Side-chain replacements in a minibinder against a probable chorismate pyruvate-lyase

Our target was a probable chorismate pyruvate-lyase: MTTPIPLARGWLPAAPSTLDPLRKYWLFRPGALTAGLRQLGHVRLRVLAEYPTGAPRDEADGMRIAAQSPVWVREVLMSIDGVDSVVARSLTPLRASHGVWQGMRRLLTRPLADMLYHDPGIHRSVFVCRRLAAGVPFHATAIARAPAGGPEPALWARRSAFWRAGQPLLVAECFLPAFWSLARAPVAPR

Our starting binder had 63 residues: MRRRRYYMVIRVRDGDETPFYVTEEEMEYLLKDNPNFTVVSKDDASFYGFGDSKYFIFDIDED

Co-folded model of the target and the binder:
């Protein structure tokens, strides 16, 4: 397990120096991820799950709430031209999902980013990233969407918290292996 | 002292159990969210199935 990338201690405020520039770009690309994905092709979103649960410690820490606090979870899969590319997992306190963050419940198949990046009353924490591993709550969601039958792929995710009226909405996005065949960084010359 | 009413909810998926405690107000939210979600008596666990998860609810009295 223990790669030199600092997986064992949590989420990092900068991409590890050992990652290639393409991965560094996408992990810390500013703004709504869906805007970037649409530059690569036609994006479609499928809702994988929406459900209540107790917040796992990793995600509760990211929301600054107690572990096992009741939360609402939304998990989605985004494809680009039919290629499964990004899995996202979002959490907010259950009470907030019926108040400040009730818009999360009304998205249907619309990207969460449409709600988040057009409202000046919403403040976002800096992005952090990590390699997902067994024991990280988001890993189970992400690995279920990776190809089976081979070595476990390196799954990298980014995460930030959005804040409105003191209430958190945590968003994590994981790039699936097939995404890297589609991806390009705009700073590279053509 | 003030009466406090809580529910213990256990989410079960693929054999994993996730307990969490909700207030009466939060239980009302859960009931709104799923029309198949039923709370029965104190001695029975309610069951609500959605996708791969089952939810068992236990009423907890604070006397």
């Amino acid at each position: 397990m223990t790669t030199p990338i600092p997986l064992a201690r949590g989420w990092l405020p900068a991409a590890p120096s050992t990652l290639d520039p393409l991965r560094k770009y996408w992990l810390f690309r500013p703004g709504a991820l869906t805007a970037g994905l649409r530059q690569l092709g036609h994006v479609r979103l499928r809702v994988l799950a929406e459900y209540p649960t107790g917040a796992p410690r990793d995600e509760a820490d990211g929301m600054r709430i107690a572990a096992q606090s009741p939360v609402w979870v939304r998990e989605v899969l985004m494809s680009i031209d039919g290629v499964d590319s990004v899995v996202a997992r979002s959490l907010t306190p259950l009470r907030a999902s019926h108040g400040v963050w009730q818009g999360m419940r009304r998205l249907l198949t619309r990207p969460l980013a449409d709600m988040l990046y057009h409202d000046p009353g919403i403040h976002r924490s800096v992005f952090v990233c990590r390699r997902l591993a067994a024991g990280v709550p988001f890993h189970a969601t992400a690995i279920a969407r990776a190809p089976a039958g081979g070595p476990e792929p390196a799954l990298w995710a980014r995460r930030s918290a959005f804040w409105r009226a003191g209430q958190p909405l945590l968003v994590a996005e994981c790039f699936l292996p097939a995404f890297w065949s589609l991806a390009r960084a705009p700073v590279a010359p053509r | 002292m003030r009466r406090r009413r809580y529910y213990m909810v256990i989410r079960v998926r693929d054999g994993d159990e996730t307990p969490f405690y909700v207030t009466e107000e939060e239980m009302e939210y859960l009931l709104k969210d799923n029309p198949n979600f039923t709370v029965v008596s104190k001695d029975d666990a309610s069951f609500y199935g959605f996708g791969d998860s089952k939810y068992f609810i236990f009423d907890i009295d604070e006397d």

Let us begin with the site. The target's strands offered Tyr51, Pro52, Thr53, Gly54, Pro70 and Trp72 as a packing surface, with Glu50 and Gln68 nearby. Its helices supplied Leu94, Arg95, His98 and Arg105. The binder met this surface with its strands and first helix.

All structures here came from a model, and all effects on binding were computed from them, never measured. Each round began from the best design so far, and replacements were carried forward only when predicted binding improved.

1. We began with D63N, at the binder's last residue, which had no lasting contact with the target. Relative to the starting design, the variant was predicted to bind about the same. Asn63 also stayed clear, so the lost charge presumably mattered little.

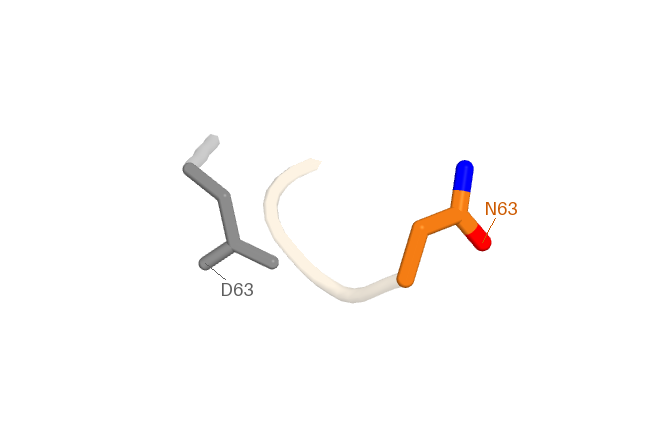
D63N is shown with the old binder laid onto the new pose, the old side chain gray and the new one orange; target residues, blue in other close-ups, are too distant to appear. Each close-up shows one of several predicted models, with close polar atoms joined by dashes; the text follows the consensus of the predictions, so the two can differ.

2. The binder was altered by L30V+F50I. Its helix residue Leu30 had rested against target Pro52 and Leu94, while its loop residue Phe50 grazed target Glu50. The predicted grip stayed much as it was. Val30 reached only Pro52, Ile50 also settled on Pro52, and binder Thr23 gained a hydrogen bond to target Arg95. Gains and losses may have cancelled.

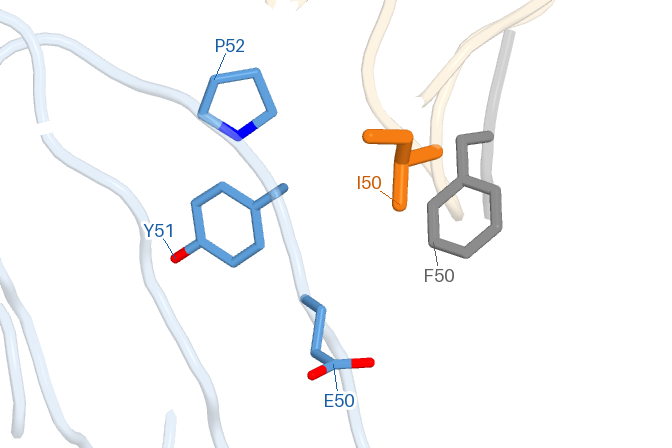
F50I is shown beside target Glu50, Tyr51 and Pro52.

3. Next came R11L, in the binder's first strand, where Arg11 lay against target Tyr51 and Thr53. Our model suggested that recognition was essentially unaffected. Leu11 kept that packing, and binder Arg13 picked up contact with Tyr51 and a salt bridge to target Glu75. Leucine could plausibly stand in for arginine's hydrocarbon stem.

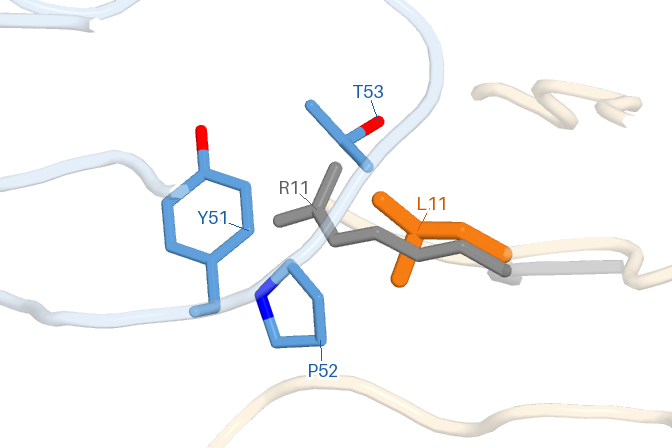
R11L appears with target Tyr51, Pro52 and Thr53.

4. This round combined P19L+E26T+D33V. In the binder's second strand, Pro19 had brushed target Gln68. In its helix, Glu26 formed a salt bridge with target Arg95, while Asp33 packed against target Trp72, hydrogen-bonded to His98 and paired with Arg105. Relative to the best design so far, the variant was expected to bind far worse. No reliable pose emerged from which to read contacts. Removing acids that faced arginines was a likely cause, though no single replacement could be blamed.

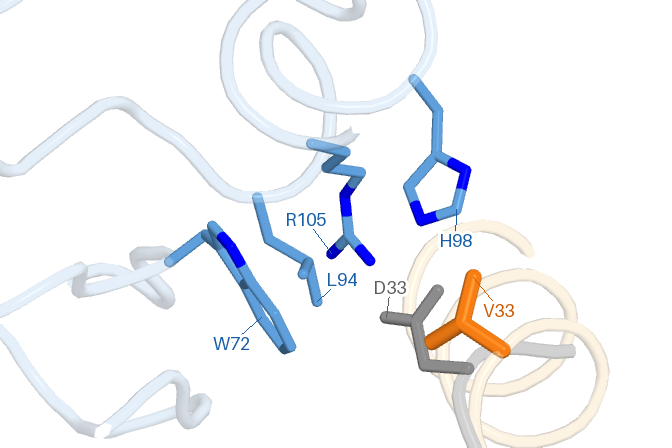
D33V is laid onto the earlier design's pose among target Trp72, Leu94, His98 and Arg105.

5. With P19T+D33R, the binder changed again at Pro19, beside target Gln68, and at Asp33, the partner of target Trp72, His98 and Arg105. Its predicted grip loosened greatly, and the model could not place it with confidence. An arginine facing Arg105 would turn attraction into repulsion, although losing the proline may also have contributed.

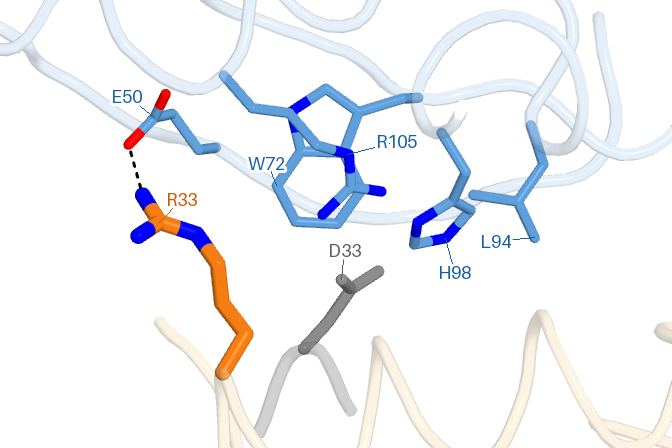
D33R is shown with target Glu50, Trp72, Leu94, His98 and Arg105.

6. V22D replaced a valine in the binder's second strand that sat against target Pro70. Our model suggested that this severely hindered recognition, and it gave no dependable pose. With only one replacement, the inference was more direct: a carboxylate is costly to strip of water, and a nonpolar proline ring offers it nothing in return.

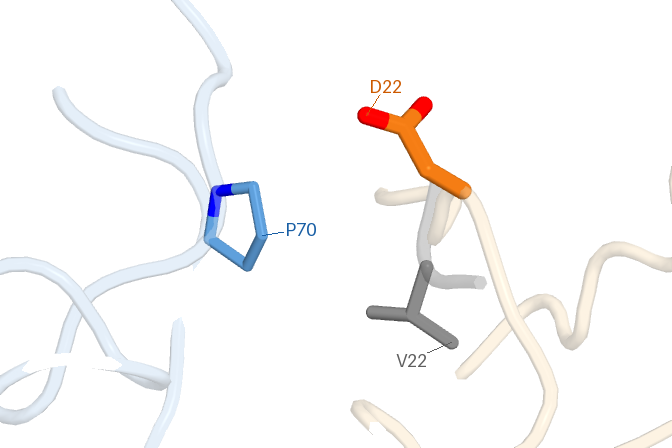
V22D is laid onto the earlier design's pose next to target Pro70.

7. Then came R11V+P19H+Y55I. Binder Arg11 had touched target Tyr51 and Thr53, and Pro19 had skimmed target Gln68. Tyr55, in the binder's fourth strand, lay against target Pro52 and hydrogen-bonded to its backbone. Compared with the best design so far, this variant was predicted to bind worse. Its placement was uncertain. Isoleucine lacks tyrosine's ring and hydroxyl, which offered one possible explanation among the three changes.

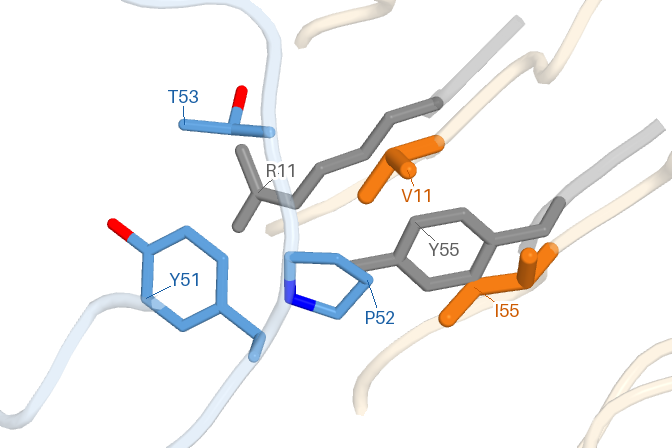
R11V and Y55I appear with target Tyr51, Pro52 and Thr53.

8. The binder was altered by Y29L+S53N. Its helix residue Tyr29 had leaned on target Arg95 and His98, while its fourth-strand Ser53 had no regular partner. The predicted grip tightened, and this became the best design so far. Leu29 kept the His98 contact, and binder Asn53 met target Tyr51. Hydrogen bonds also appeared from binder Arg11 to target Thr53 and from binder Thr23 to target Arg95. The binder may have seated more snugly, though either replacement could have been responsible.

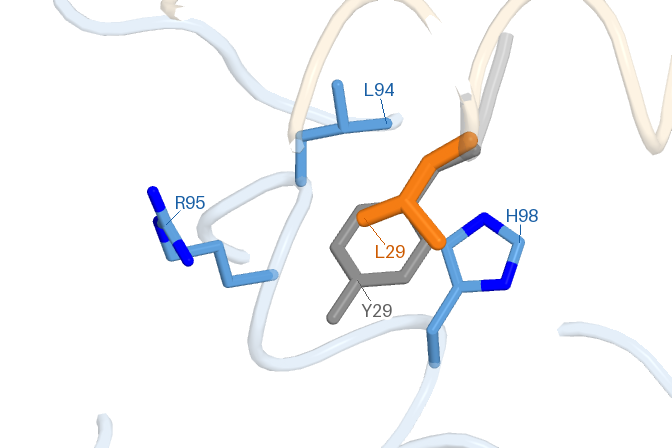
Y29L is shown with target Leu94, Arg95 and His98.

9. N34A shortened a binder loop residue that made no persistent target contact. Our model suggested little effect on recognition, so it was not kept. Ala34 found no partner either, and binder Asp33 lost its hydrogen bond to target His98, hinting that this particular bond was dispensable.

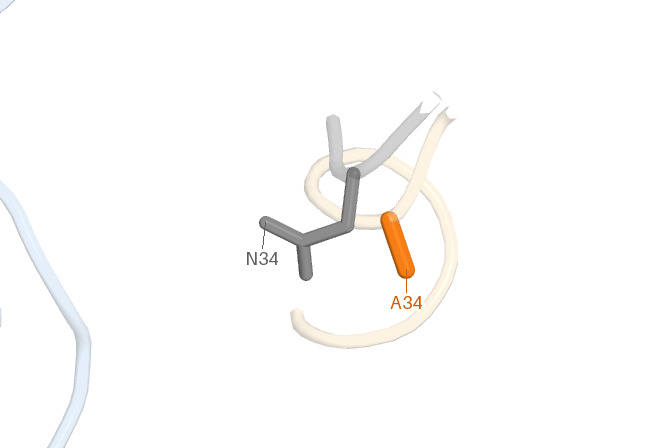
N34A is shown with no target residue near enough to draw.

10. E26K+L29Y changed the binder's helix, where Glu26 now packed against target Leu94 and Arg95 while keeping its salt bridge, and Leu29 touched target His98. Relative to the best design so far, the variant was predicted to bind far worse. No trustworthy pose resulted. Since the starting design had accommodated Tyr29, suspicion fell mainly on putting a positive lysine opposite Arg95.

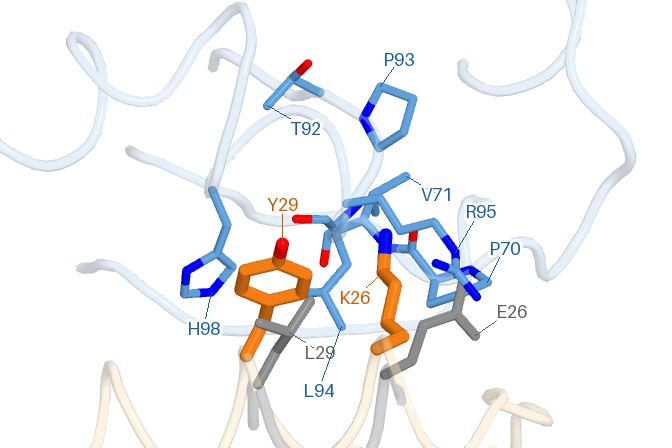
E26K+L29Y is laid onto the earlier design's pose, near target residues including Pro70, Leu94, Arg95 and His98.

11. The binder next received R11M+F20L+E25S. Its Arg11 had packed against target Tyr51 and Thr53, hydrogen-bonding to the latter. Its second-strand Phe20 covered target Thr53, Gly54 and Pro70, and its helix residue Glu25 paired with target Arg95. The predicted grip loosened. Met11 retained only the Thr53 packing, Leu20 kept phenylalanine's partners, and Ser25 offered a hydrogen bond in place of the salt bridge. Among other shifts, binder Thr23 lost its bond to Arg95, while binder Arg13 took over from Asn53 against Tyr51. Weaker polar pairing may have outweighed the new packing.

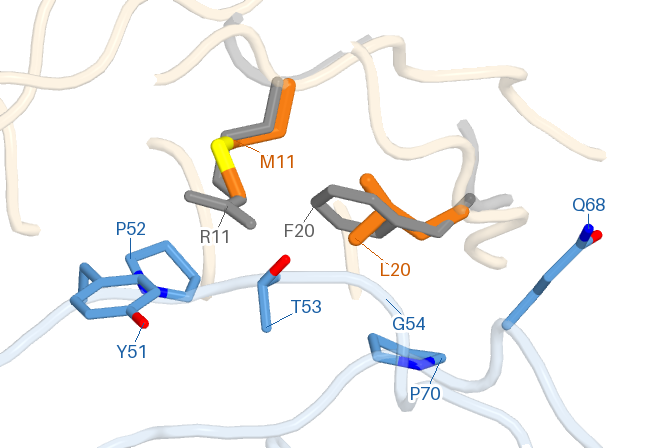
F20L and R11M appear with target residues including Tyr51, Thr53, Gly54 and Pro70.

12. F20I+Y21Q changed neighbours in the binder's second strand. Phe20 had lain across target Thr53, Gly54 and Pro70, whereas Tyr21 only grazed target Gln68 and Pro70. Our model suggested that recognition was greatly hindered, and the pose was unresolved. A branched isoleucine may have fitted poorly where a flat ring had covered glycine, but its effect was not separated from the glutamine's.

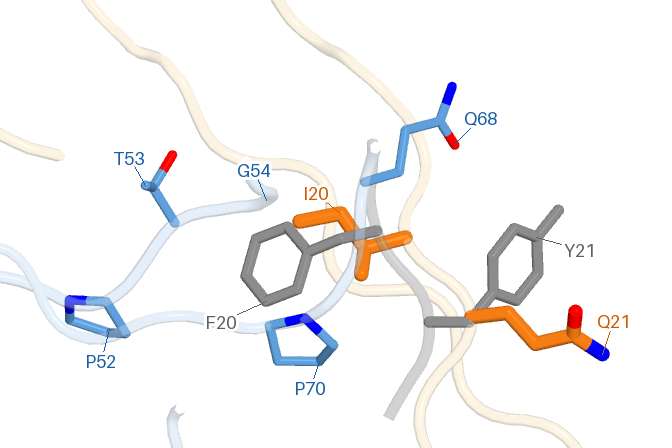
F20I+Y21Q is shown with target Pro52, Thr53, Gly54, Gln68 and Pro70.

13. This round brought R11M+E26Y+N53V. Binder Arg11 had engaged target Tyr51 and Thr53, Glu26 had met target Leu94 and Arg95, and binder Asn53 had touched Tyr51. Against the best design so far, the variant was expected to bind far worse. The model could not settle its position. Met11 had been compatible with a defined pose in round 11, so trading Glu26's charge for a bulky ring seemed a likelier cause, with Val53 not excluded.

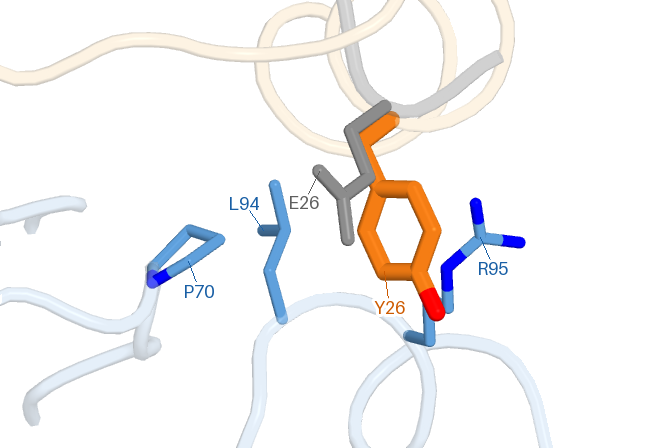
E26Y is laid onto the earlier design's pose beside target Pro70, Leu94 and Arg95.

14. The binder was altered by T23D, at a second-strand threonine that hydrogen-bonded to target Arg95. Its predicted grip stayed about level, and threonine was retained. Asp23 formed a salt bridge with Arg95, but with binder Glu25 and Glu26 already there, another acid perhaps had little to add.

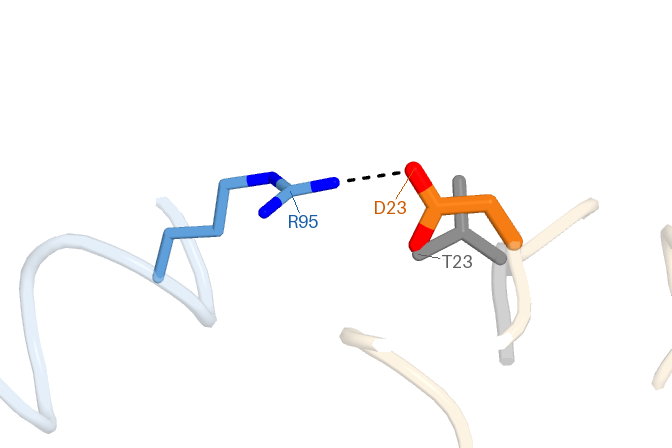
T23D appears beside target Arg95.

15. Next was Y21A+E26N+Y55F. Binder Tyr21 had brushed target Gln68 and Pro70, Glu26 had engaged target Leu94 and Arg95, and Tyr55 had packed and hydrogen-bonded at target Pro52. Our model suggested much poorer recognition, with no reliable placement. Asn26 lacked the charge and Phe55 the hydroxyl used by their predecessors, and either loss could have mattered.

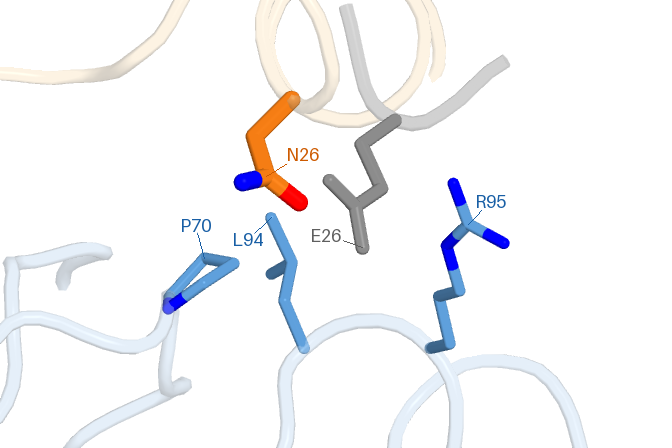
E26N is shown with target Pro70, Leu94 and Arg95.

16. R13K+L30I+K32R exchanged like for like. Binder Leu30 had rested on target Pro52 and Leu94, while the binder's first-strand Arg13 and helical Lys32 had no stable partners. Relative to the best design so far, the variant was predicted to bind better, and all three replacements were carried forward. Ile30 kept leucine's contacts, Arg32 just reached target His98, and Lys13 stayed free. Isoleucine may have fitted more closely, but the contacts did not clearly explain the gain.

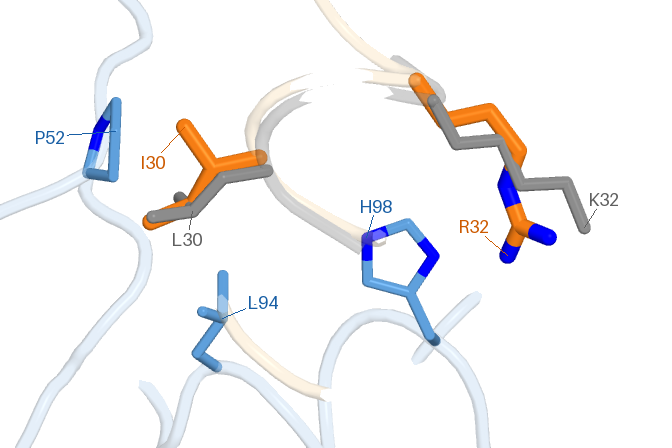
L30I and K32R appear with target Pro52, Leu94 and His98.

17. The binder was altered by Y21K, where its tyrosine had lightly touched target Gln68 and Pro70. The predicted grip tightened, making this the best design so far. Lys21 touched the same residues just as lightly, so the contacts left the improvement unexplained.

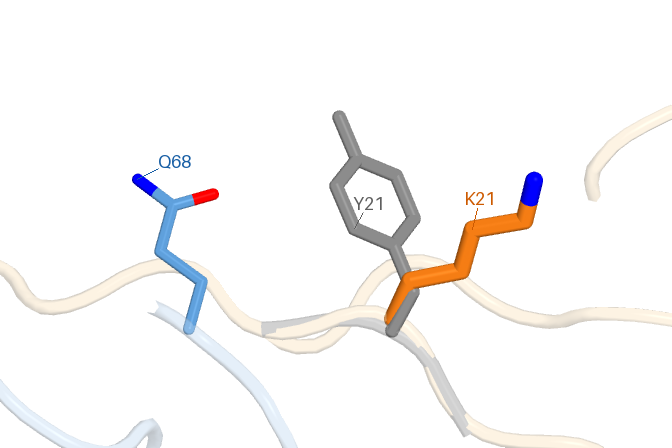
Y21K is shown beside target Gln68.

18. N36D+K42D+F50I changed the binder's loops. Its Asn36 and Lys42 had no sustained target contact, but its Phe50 by now nestled against target Tyr51, Pro52 and Trp72. Our model suggested that recognition was hindered. The aspartates found no partners, and Ile50 packed only against target Glu50, although binder Asn53 regained Tyr51. F50I had been tolerated in round 2, when the ring was scarcely engaged, so it may now have had more to lose. The added negative charge could also have contributed.

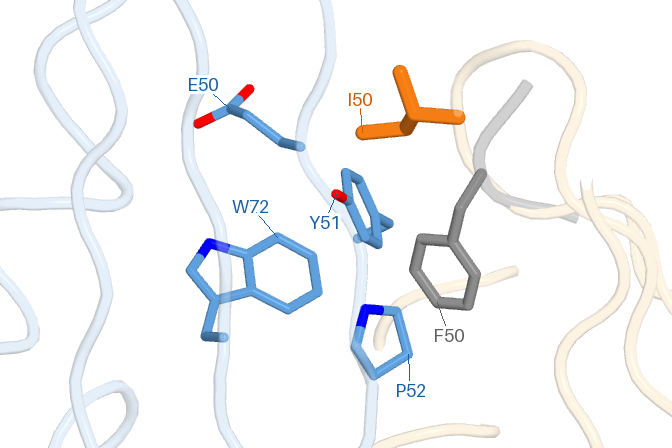
F50I appears with target Glu50, Tyr51, Pro52 and Trp72.

The best design overall came from round 17 and carried R13K+Y21K+Y29L+L30I+K32R+S53N. It had a confidently modelled interface and was predicted to bind far better than the start.

Its sequence was: MRRRRYYMVIRVKDGDETPFKVTEEEMELILRDNPNFTVVSKDDASFYGFGDNKYFIFDIDED

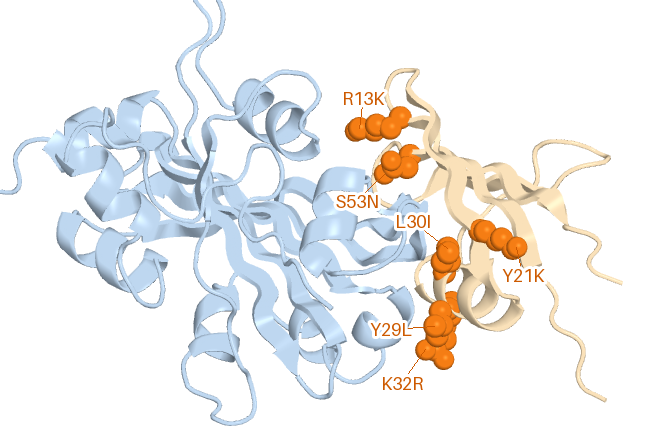
The whole final complex is shown with the target pale blue, the binder pale orange and side chains that differ from the start as orange spheres.

So what did this target want? Along its strands, the predictions favored close packing: binder Phe20 across target Thr53, Gly54 and Pro70, binder Thr18 beside Gly54, and a nonpolar Val22 against Pro70. They favored keeping the binder's aromatic Phe50 against target Tyr51, Pro52 and Trp72, and its Tyr55 bonded to Pro52's backbone. Binder position 11 accepted arginine or leucine against target Tyr51 and Thr53.

At the target's helices, the predictions favored acids facing arginines: binder Glu25 and Glu26 at Arg95, supported by a polar residue at 23, and binder Asp33 at Arg105. Between them, the binder's aliphatic Leu29 met target His98, and its Ile30 met target Pro52 and Leu94, though neither replacement was tested alone. The model preferred lysine to tyrosine at binder position 21, for reasons that remained unclear.

The clearest thing to avoid, by these predictions, was an acid at binder position 22. Every variant that gave up Phe20, Glu25, Glu26, Asp33 or Tyr55 was also expected to bind less well, always with other replacements present. The predictions therefore favored preserving that framework of rings and acids while exploring the positions around it.